The target is the NUMOD4 motif from Enterobacteriaceae.

Target sequence: MKFLPVVGWEGIYQVNECGDVISLPRVILRRDGTKQRFNGGPLKQFLNTNGYCVVRLSDASNGRREIARVHRLVQKHFYRILMVSPR

Starting binder: QNNPRLLTVIIYTAIRAALGGMDSEEALRELRRYFRSATRRQLRDLLDDLREIEEMFERYRPNQVEFVRRVIRATRRAL

Backbone model:
């Protein structure tokens, strides 16, 4: 199954059509001039209070954070496919 | 399929079948099974999500939108 960028989180997270969410390997430069390496890997998924599976998304470079419902990430994954490849 | 990913599996199955990646009758049987595990709130939220999916299919894949409408009808019947 193909991984594509999570909409709005390009270069940081990817999702596939089955709802697997991964973080990408990346290097961030800290304020003190040192580098921090993130190895990437699968994200932990957990249930919110309404029973939806969610992931925590974050961008350490700017402090952006979001709790995203996995089924919505899958929907947006497919929307990108629908818009590019009419069938 | 476990409860944590129930809505993910429903969305995946509906869209994949609408795009021709799965037999329509098989997909509807699977979806009806999944609906039995969903709460009423989950089915209402699913219906809103499916209407958005219907709009996307109407715009970009109109020849395939009818299956999405079948899923919407099946979701309403499960409420």
């Amino acid at each position: 199954m193909k991984f594509l960028p999570v909409v709005g989180w390009e270069g940081i997270y990817q999702v596939n059509e089955c709802g697997d969410v991964i973080s990408l390997p990346r290097v961030i430069l800290r304020r003190d001039g040192t580098k921090q390496r993130f190895n990437g890997g699968p994200l932990k998924q957990f249930l919110n209070t309404n029973g939806y599976c969610v992931v925590r998304l974050s961008d350490a470079s700017n402090g952006r954070r979001e709790i995203a419902r996995v089924h919505r990430l899958v929907q947006k994954h497919f929307y990108r496919i629908l818009m590019v490849s009419p069938r | 399929q476990n409860n944590p990913r129930l809505l993910t599996v429903i969305i995946y199955t509906a869209i994949r079948a609408a795009l021709g990646g799965m037999d329509s009758e098989e997909a509807l049987r699977e979806l009806r099974r999944y609906f039995r595990s969903a709460t009423r709130r989950q089915l209402r939220d699913l219906l809103d999500d499916l209407r958005e999916i219907e709009e996307m299919f109407e715009r970009y894949r109109p020849n395939q939108v009818e299956f999405v409408r079948r899923v919407i009808r099946a979701t309403r019947r499960a409420l």

Every structure and binding outcome here is a computed prediction, and none comes from an assay.

## Round 1: T8A and M22R

The starting binder is the first baseline. Its T8, in helix 1, rests against target H71, while M22, in a loop, has no steady target contact. Would T8A with M22R make the binder better?

Prediction: Probably not; it looks far worse, and the baseline stays. The variant finds no reliable placement on the target, so there are no contacts to explain the drop.

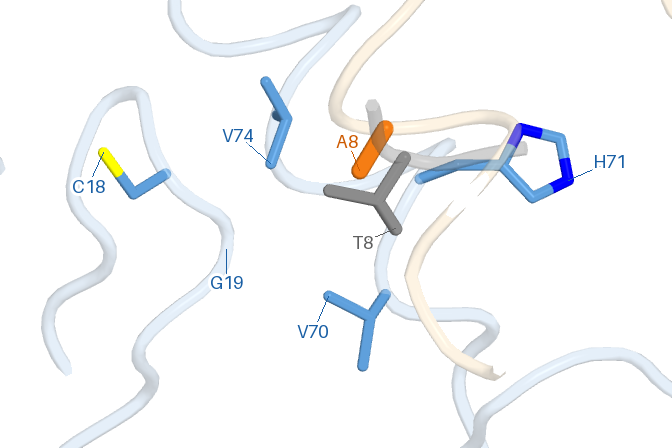
T8A near target C18, V70, H71 and V74, with the old side chain in gray, the new one in orange and target residues in blue. Here and below, any dashes link polar atoms that lie close in one sampled model; the description keeps to bonds found in a majority of the models.

## Round 2: L7M and I15W

In binder helix 1, L7 lies against target Y52 and H71, and I15 against target F78. Are L7M and I15W predicted to improve binding?

Prediction: No, the variant binds worse and is dropped. M7 keeps the same partners, and W15 reaches target F78, Y79 and L82. However, binder L19 shifts from target L82 to F78, and binder E52 loses its salt bridge to target R72. The bulky indole may gain contact by unsettling its neighbours.

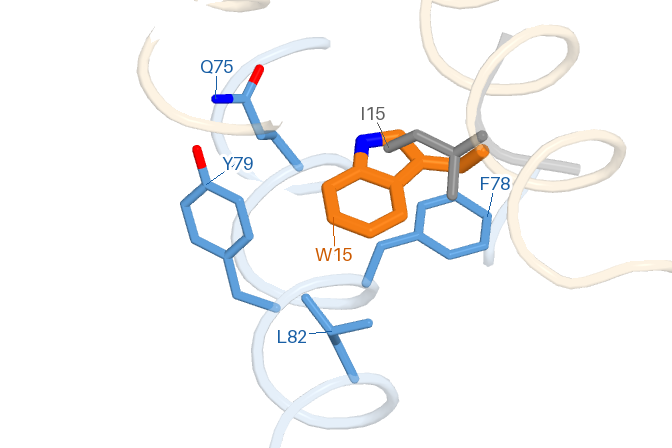
I15W beside target Q75, F78, Y79 and L82.

## Round 3: D49S and R61M

Binder D49, in helix 3, hydrogen-bonds to target H71, pairs with R72 and touches Q75. Binder R61, in a loop, hydrogen-bonds to the backbone of target I81 and S85. Before anyone orders D49S with R61M, should we expect binding to suffer?

Prediction: Yes, severely, so the baseline stays. No dependable complex emerges. Serine cannot form a salt bridge and methionine's side chain cannot donate hydrogen bonds, so either mutation could remove an anchor.

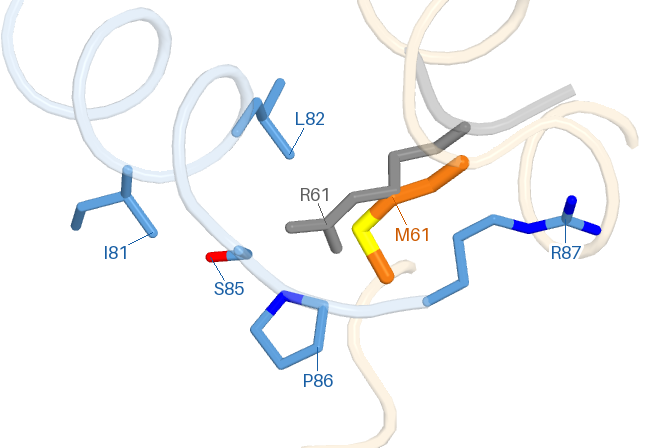
R61M near target I81, L82, S85, P86 and R87.

## Round 4: Y12R, A14V and S37R

Binder Y12, in helix 1, touches target E17, C18 and F78. Neither A14 in that helix nor S37 in helix 2 has a steady target contact. Will Y12R, A14V and S37R let the binder engage more strongly in the model?

Prediction: Yes, much more strongly, and this becomes the baseline. R12 still touches target E17 and F78 and adds a salt bridge to E17, while binder T8 gains contact with target V74. Arginine plausibly suits this spot, with a hydrocarbon stem for the ring and a positive tip for the acid. V14 and R37 have no steady contacts but could contribute through the fold.

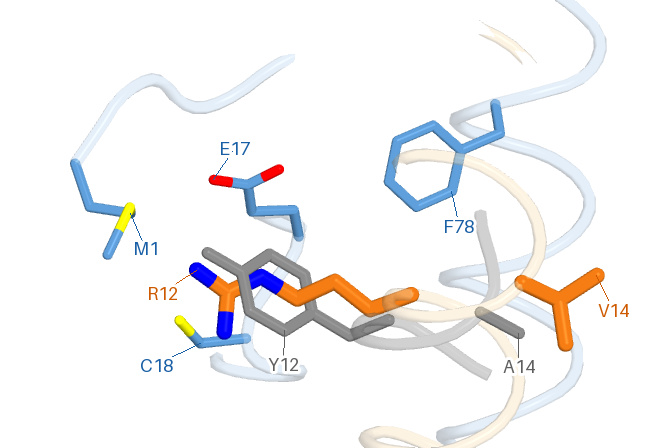
Y12R and A14V, with target M1, E17, C18 and F78.

## Round 5: T8A and M22R

In the new baseline, binder T8 touches target V74, and M22 still has no steady partner. Does T8A with M22R help or hurt here?

Prediction: It helps, and both mutations join the baseline. A8 sits against target H71, binder R5 gains a hydrogen bond to target Q45, and R22 makes no steady contact. Alanine is small and favors helices, which may let helix 1 settle more comfortably. The same pair fares far worse in round 1, so its effect depends on the surrounding sequence.

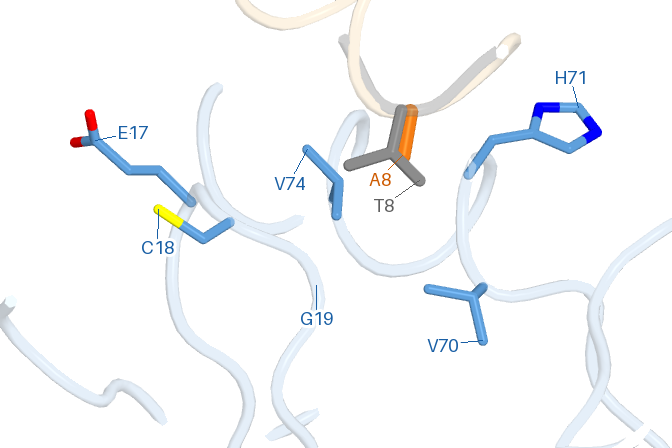
T8A among target E17, C18, G19, V70, H71 and V74.

## Round 6: E52S, F57L and R61K

In binder helix 3, E52 pairs with target R72 and hydrogen-bonds to Y79, and F57 touches target L82. Binder R61 now bonds to the backbone of target I81, L82 and V84. Could E52S, F57L and R61K cost the binder some of its modelled grip?

Prediction: Yes, the grip loosens greatly, and the baseline stays. S52 keeps the bond to Y79 but loses the salt bridge, and L57 still meets L82. K61 bonds to the backbone of target P86 instead. Lysine preserves the charge but probably cannot reproduce arginine's spread of hydrogen bonds.

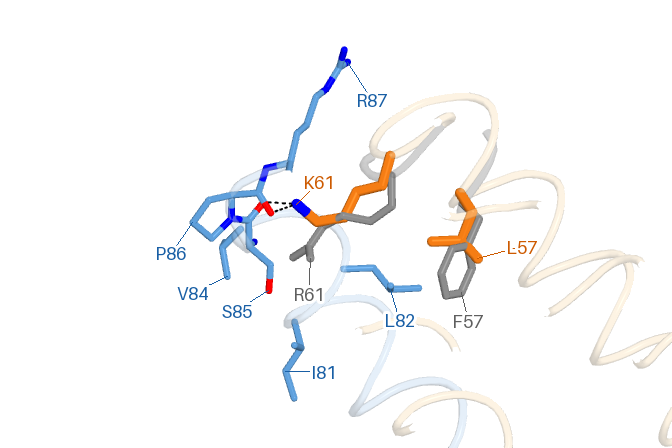
R61K and F57L, with target I81, L82, V84, S85, P86 and R87.

## Round 7: L19F and M56E

Binder L19, in helix 1, touches target L82, and M56, in helix 3, lies against target Y79 and M83. Would L19F with M56E make a better binder?

Prediction: Probably not; it looks far worse and is set aside. The variant has no trustworthy placement. Burying a glutamate against this hydrophobic patch is likely costly, and the phenylalanine may add crowding.

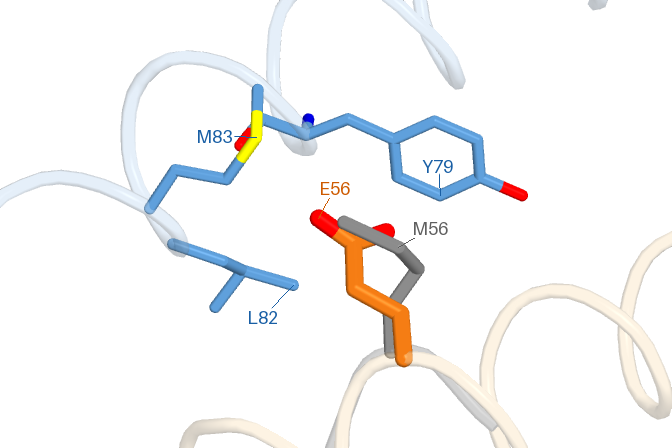
M56E near target Y79, L82 and M83, with the variant overlaid on the baseline's pose.

## Round 8: R5D, I11R and R41S

Binder R5, in the opening loop, pairs with target D20 and hydrogen-bonds to Q45 and the C18 backbone. Binder I11, in helix 1, touches target Q75, and R41, in helix 3, bonds to target N50. Are R5D, I11R and R41S predicted to improve binding?

Prediction: No, binding is far worse, and the baseline stays. The complex cannot be modelled reliably. An aspartate at position 5 would face the like charge of target D20, though the other mutations may also matter.

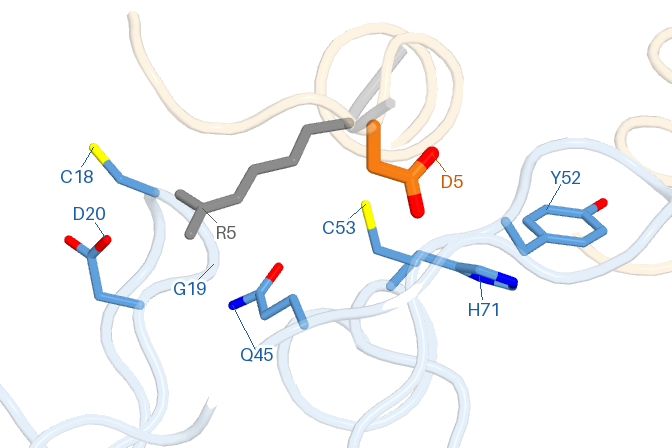
R5D near target C18, G19, D20 and Q45.

## Round 9: Y60I and R61F

Binder Y60, late in helix 3, covers target L82 and M83, while R61 holds the nearby target backbone. Before ordering Y60I with R61F, should we expect harm to binding?

Prediction: Yes, a great deal, and the variant is dropped. No convincing binding arrangement appears. Phenylalanine cannot supply arginine's side-chain hydrogen bonds, and isoleucine probably covers less of the patch than tyrosine.

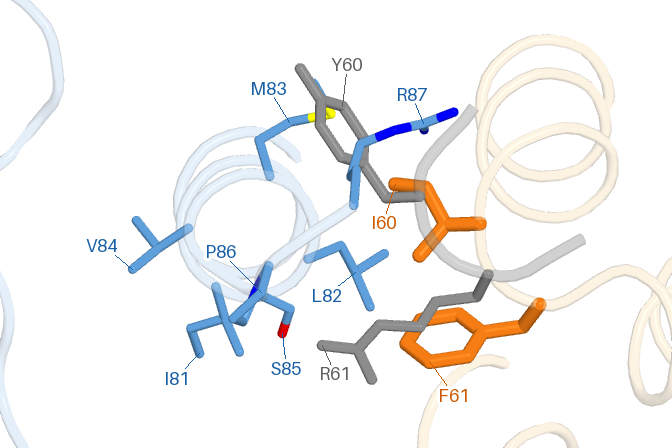
R61F and Y60I, with target I81, L82, M83, V84 and P86.

## Round 10: L7Y and Q42L

Binder L7 touches target Y52 and H71. Binder Q42, in helix 3, also touches Y52 and hydrogen-bonds to the backbone of target G51. Will L7Y and Q42L strengthen the modelled engagement?

Prediction: No, it is much weaker, and the baseline stays. Y7 keeps the same partners, but L42 only grazes Y52, and binder R5 loses its bond to target Q45. Losing the amide that holds G51 is a plausible cause, as is the extra bulk at position 7.

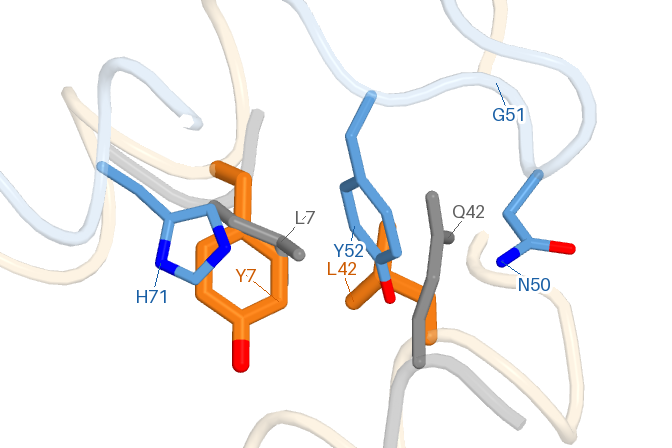
L7Y and Q42L beside target N50, G51, Y52 and H71.

## Round 11: R41S, D45S and F57Y

Along binder helix 3, R41 bonds to target N50, D45 bonds to target Y52 and pairs with R69, and F57 touches target L82. Do R41S, D45S and F57Y help or hurt?

Prediction: They hurt badly and are not kept. The variant lacks a dependable placement. The serines are uncharged and probably too short to maintain those polar links.

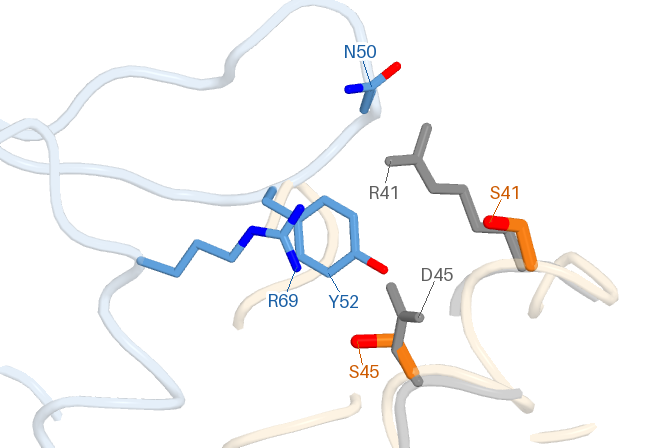
D45S and R41S near target N50, Y52 and R69, with the variant overlaid on the baseline's pose.

## Round 12: L7F, L19Y and Y60F

Binder L7 meets target Y52 and H71, L19 meets target L82, and Y60 meets target L82 and M83. Could L7F, L19Y and Y60F cost the binder some modelled grip?

Prediction: Yes, the grip loosens sharply, and the baseline stays. No reliable complex forms. Rigid rings may fit poorly where the leucines sit, although the missing hydroxyl at position 60 could also count.

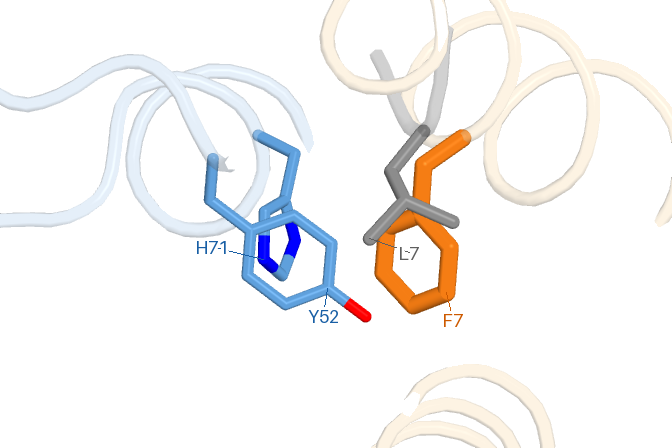
L7F beside target Y52 and H71.

## Round 13: I11L, E52F and R61L

Binder I11 touches target Q75, E52 holds target R72 and Y79, and R61 bonds to the target backbone around L82. Would I11L, E52F and R61L improve the binder?

Prediction: Probably not; it looks far worse and is discarded. The binder adopts a different pose, with F52 against target V27, R37 and F38, L61 against target F3 and I22, and L11 without a steady partner. The charged residues probably help specify where the binder sits.

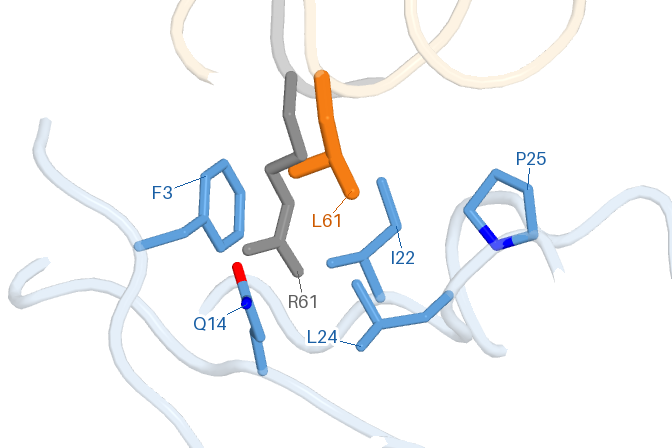
R61L near target F3, Q14, I22, L24 and P25, with the baseline overlaid on the variant's pose.

## Round 14: P4L and L19M

Binder P4, in the opening loop, touches target L47 and C53, and L19 touches target L82. Are P4L and L19M predicted to improve binding?

Prediction: No, binding is far worse, and the baseline stays. Both positions keep their partners, and L4 adds target G51. Yet binder R5 and Q42 lose their bonds to the backbone of target C18 and G51, respectively. Proline's rigidity may help keep this region aligned.

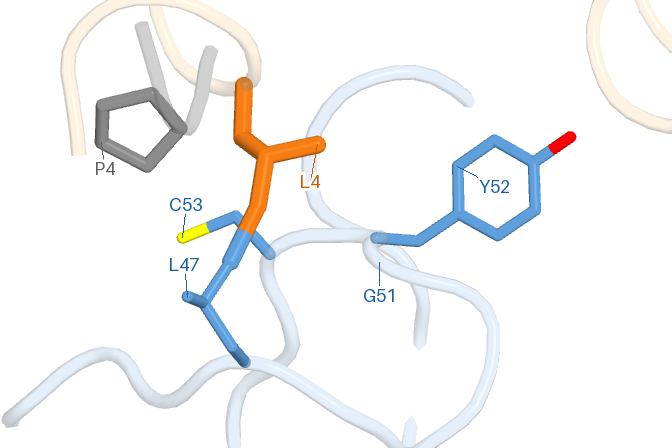
P4L beside target L47, G51, Y52 and C53.

## Round 15: I11S and L19Y

In binder helix 1, I11 rests on target Q75 and L19 on target L82. Before ordering I11S with L19Y, should we expect binding to suffer?

Prediction: Yes, heavily, so neither is kept. The variant has no credible placement. Serine may leave a gap, while tyrosine brings bulk and a hydroxyl to a hydrophobic contact.

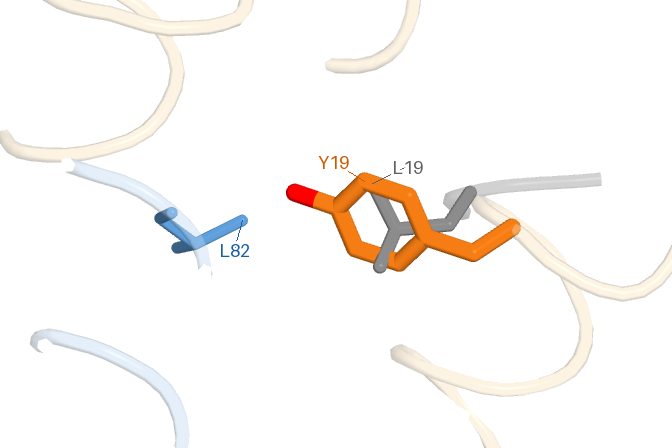
L19Y near target L82, with the variant overlaid on the baseline's pose.

## Round 16: R12T and E52D

Binder R12 lies against target E17 and F78, and E52 holds target R72 and Y79. Will R12T and E52D give stronger modelled engagement?

Prediction: No, far weaker, and the baseline stays. T12 keeps both partners and bonds to the E17 backbone, but has no positive charge. D52 retains the salt bridge to R72, yet both it and binder I53 lose target Y79. Reach may therefore matter as well as charge at position 52.

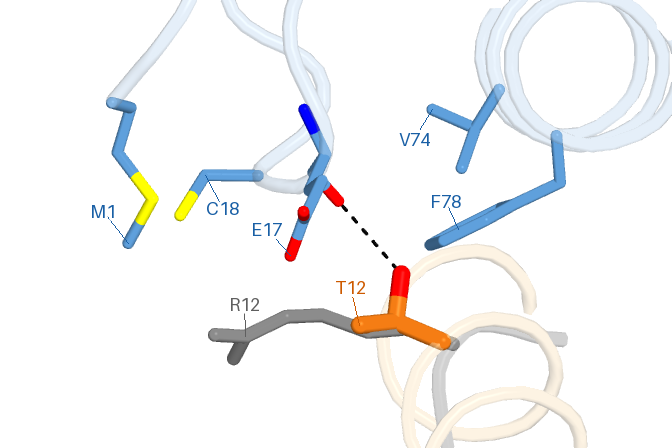
R12T among target M1, E17, C18, V74 and F78.

## Round 17: L19M, R41M and D45E

Binder L19 touches target L82, R41 bonds to target N50, and D45 holds target Y52 and R69. Do L19M, R41M and D45E help or hurt?

Prediction: They hurt greatly and are dropped. M19 still meets L82, and M41 touches N50 without a hydrogen bond. E45 keeps the salt bridge to R69 but bonds to target H71 instead of Y52. Binder Y60 also loses target L82, so these modest changes may shift all of helix 3.

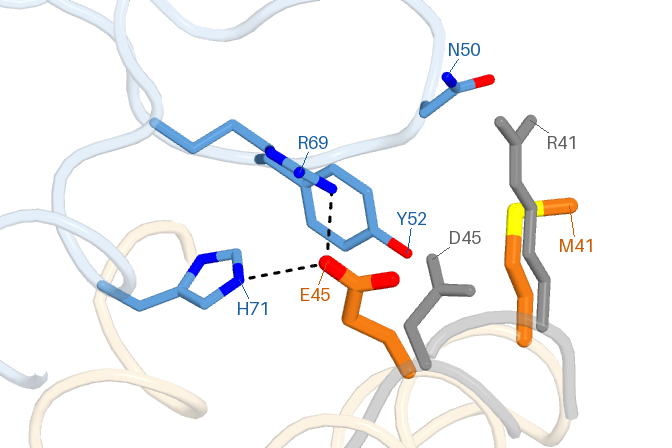
D45E and R41M, with target N50, Y52, R69 and H71.

## Round 18: P4I, R5I and A8N

Binder P4 touches target L47 and C53, R5 links target C18, D20 and Q45, and A8 touches target H71. Could P4I, R5I and A8N cost some modelled grip?

Prediction: Yes, the grip loosens, and the baseline stays. I4 keeps only L47, and I5 has no steady contact. N8 bonds to the C18 backbone and touches target V70, H71 and V74, which may only partly make up for the lost arginine.

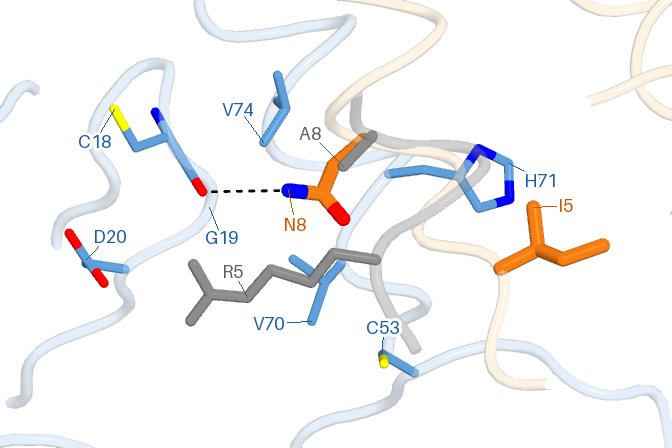
A8N and R5I near target C18, D20, V70, H71 and V74.

## What the target wants

The best design is the round 5 baseline, carrying T8A, Y12R, A14V, M22R and S37R. It has a confidently modelled interface and is predicted to bind far better than the start.

Final binder: QNNPRLLAVIIRTVIRAALGGRDSEEALRELRRYFRRATRRQLRDLLDDLREIEEMFERYRPNQVEFVRRVIRATRRAL

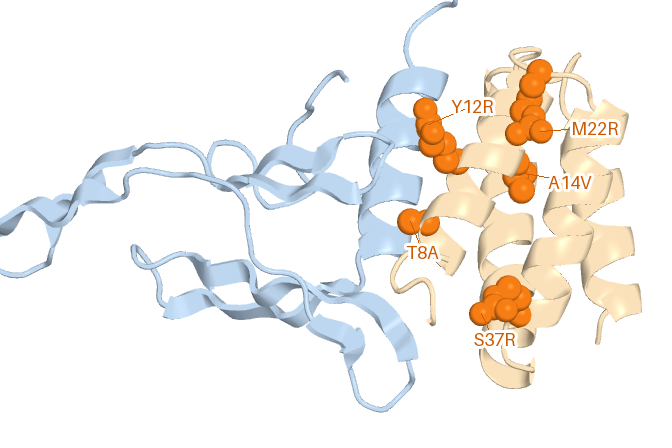
The final complex, with the target in pale blue, the binder in pale orange and side chains that differ from the start as orange spheres.

Because mutations come in groups, preferences at single positions are inferences. The predictions favor hydrophobic cover for the target's helical face from Q75 to M83, supplied by binder I11, I15, L19, I53, M56, F57 and Y60. Near target H71, they favor leucine at binder position 7 and, once the round 4 mutations are present, alanine at 8, with proline at 4 in the preceding loop.

Around this core, they favor matched polar partners. Binder D45, D49 and E52 face target R69 and R72, while binder R5 faces target D20, and binder R12 and R16 face target E17. Binder R41, Q42 and R61 supply hydrogen bonds to target N50, G51 and the backbone around L82, respectively.

The predictions argue against larger rings at binder positions 7, 15 and 19, an acid at 56, and replacing the arginines at 5 and 61. Even swaps that keep the charge appear in much poorer variants, which suggests that side-chain length and hydrogen-bond geometry need preserving too.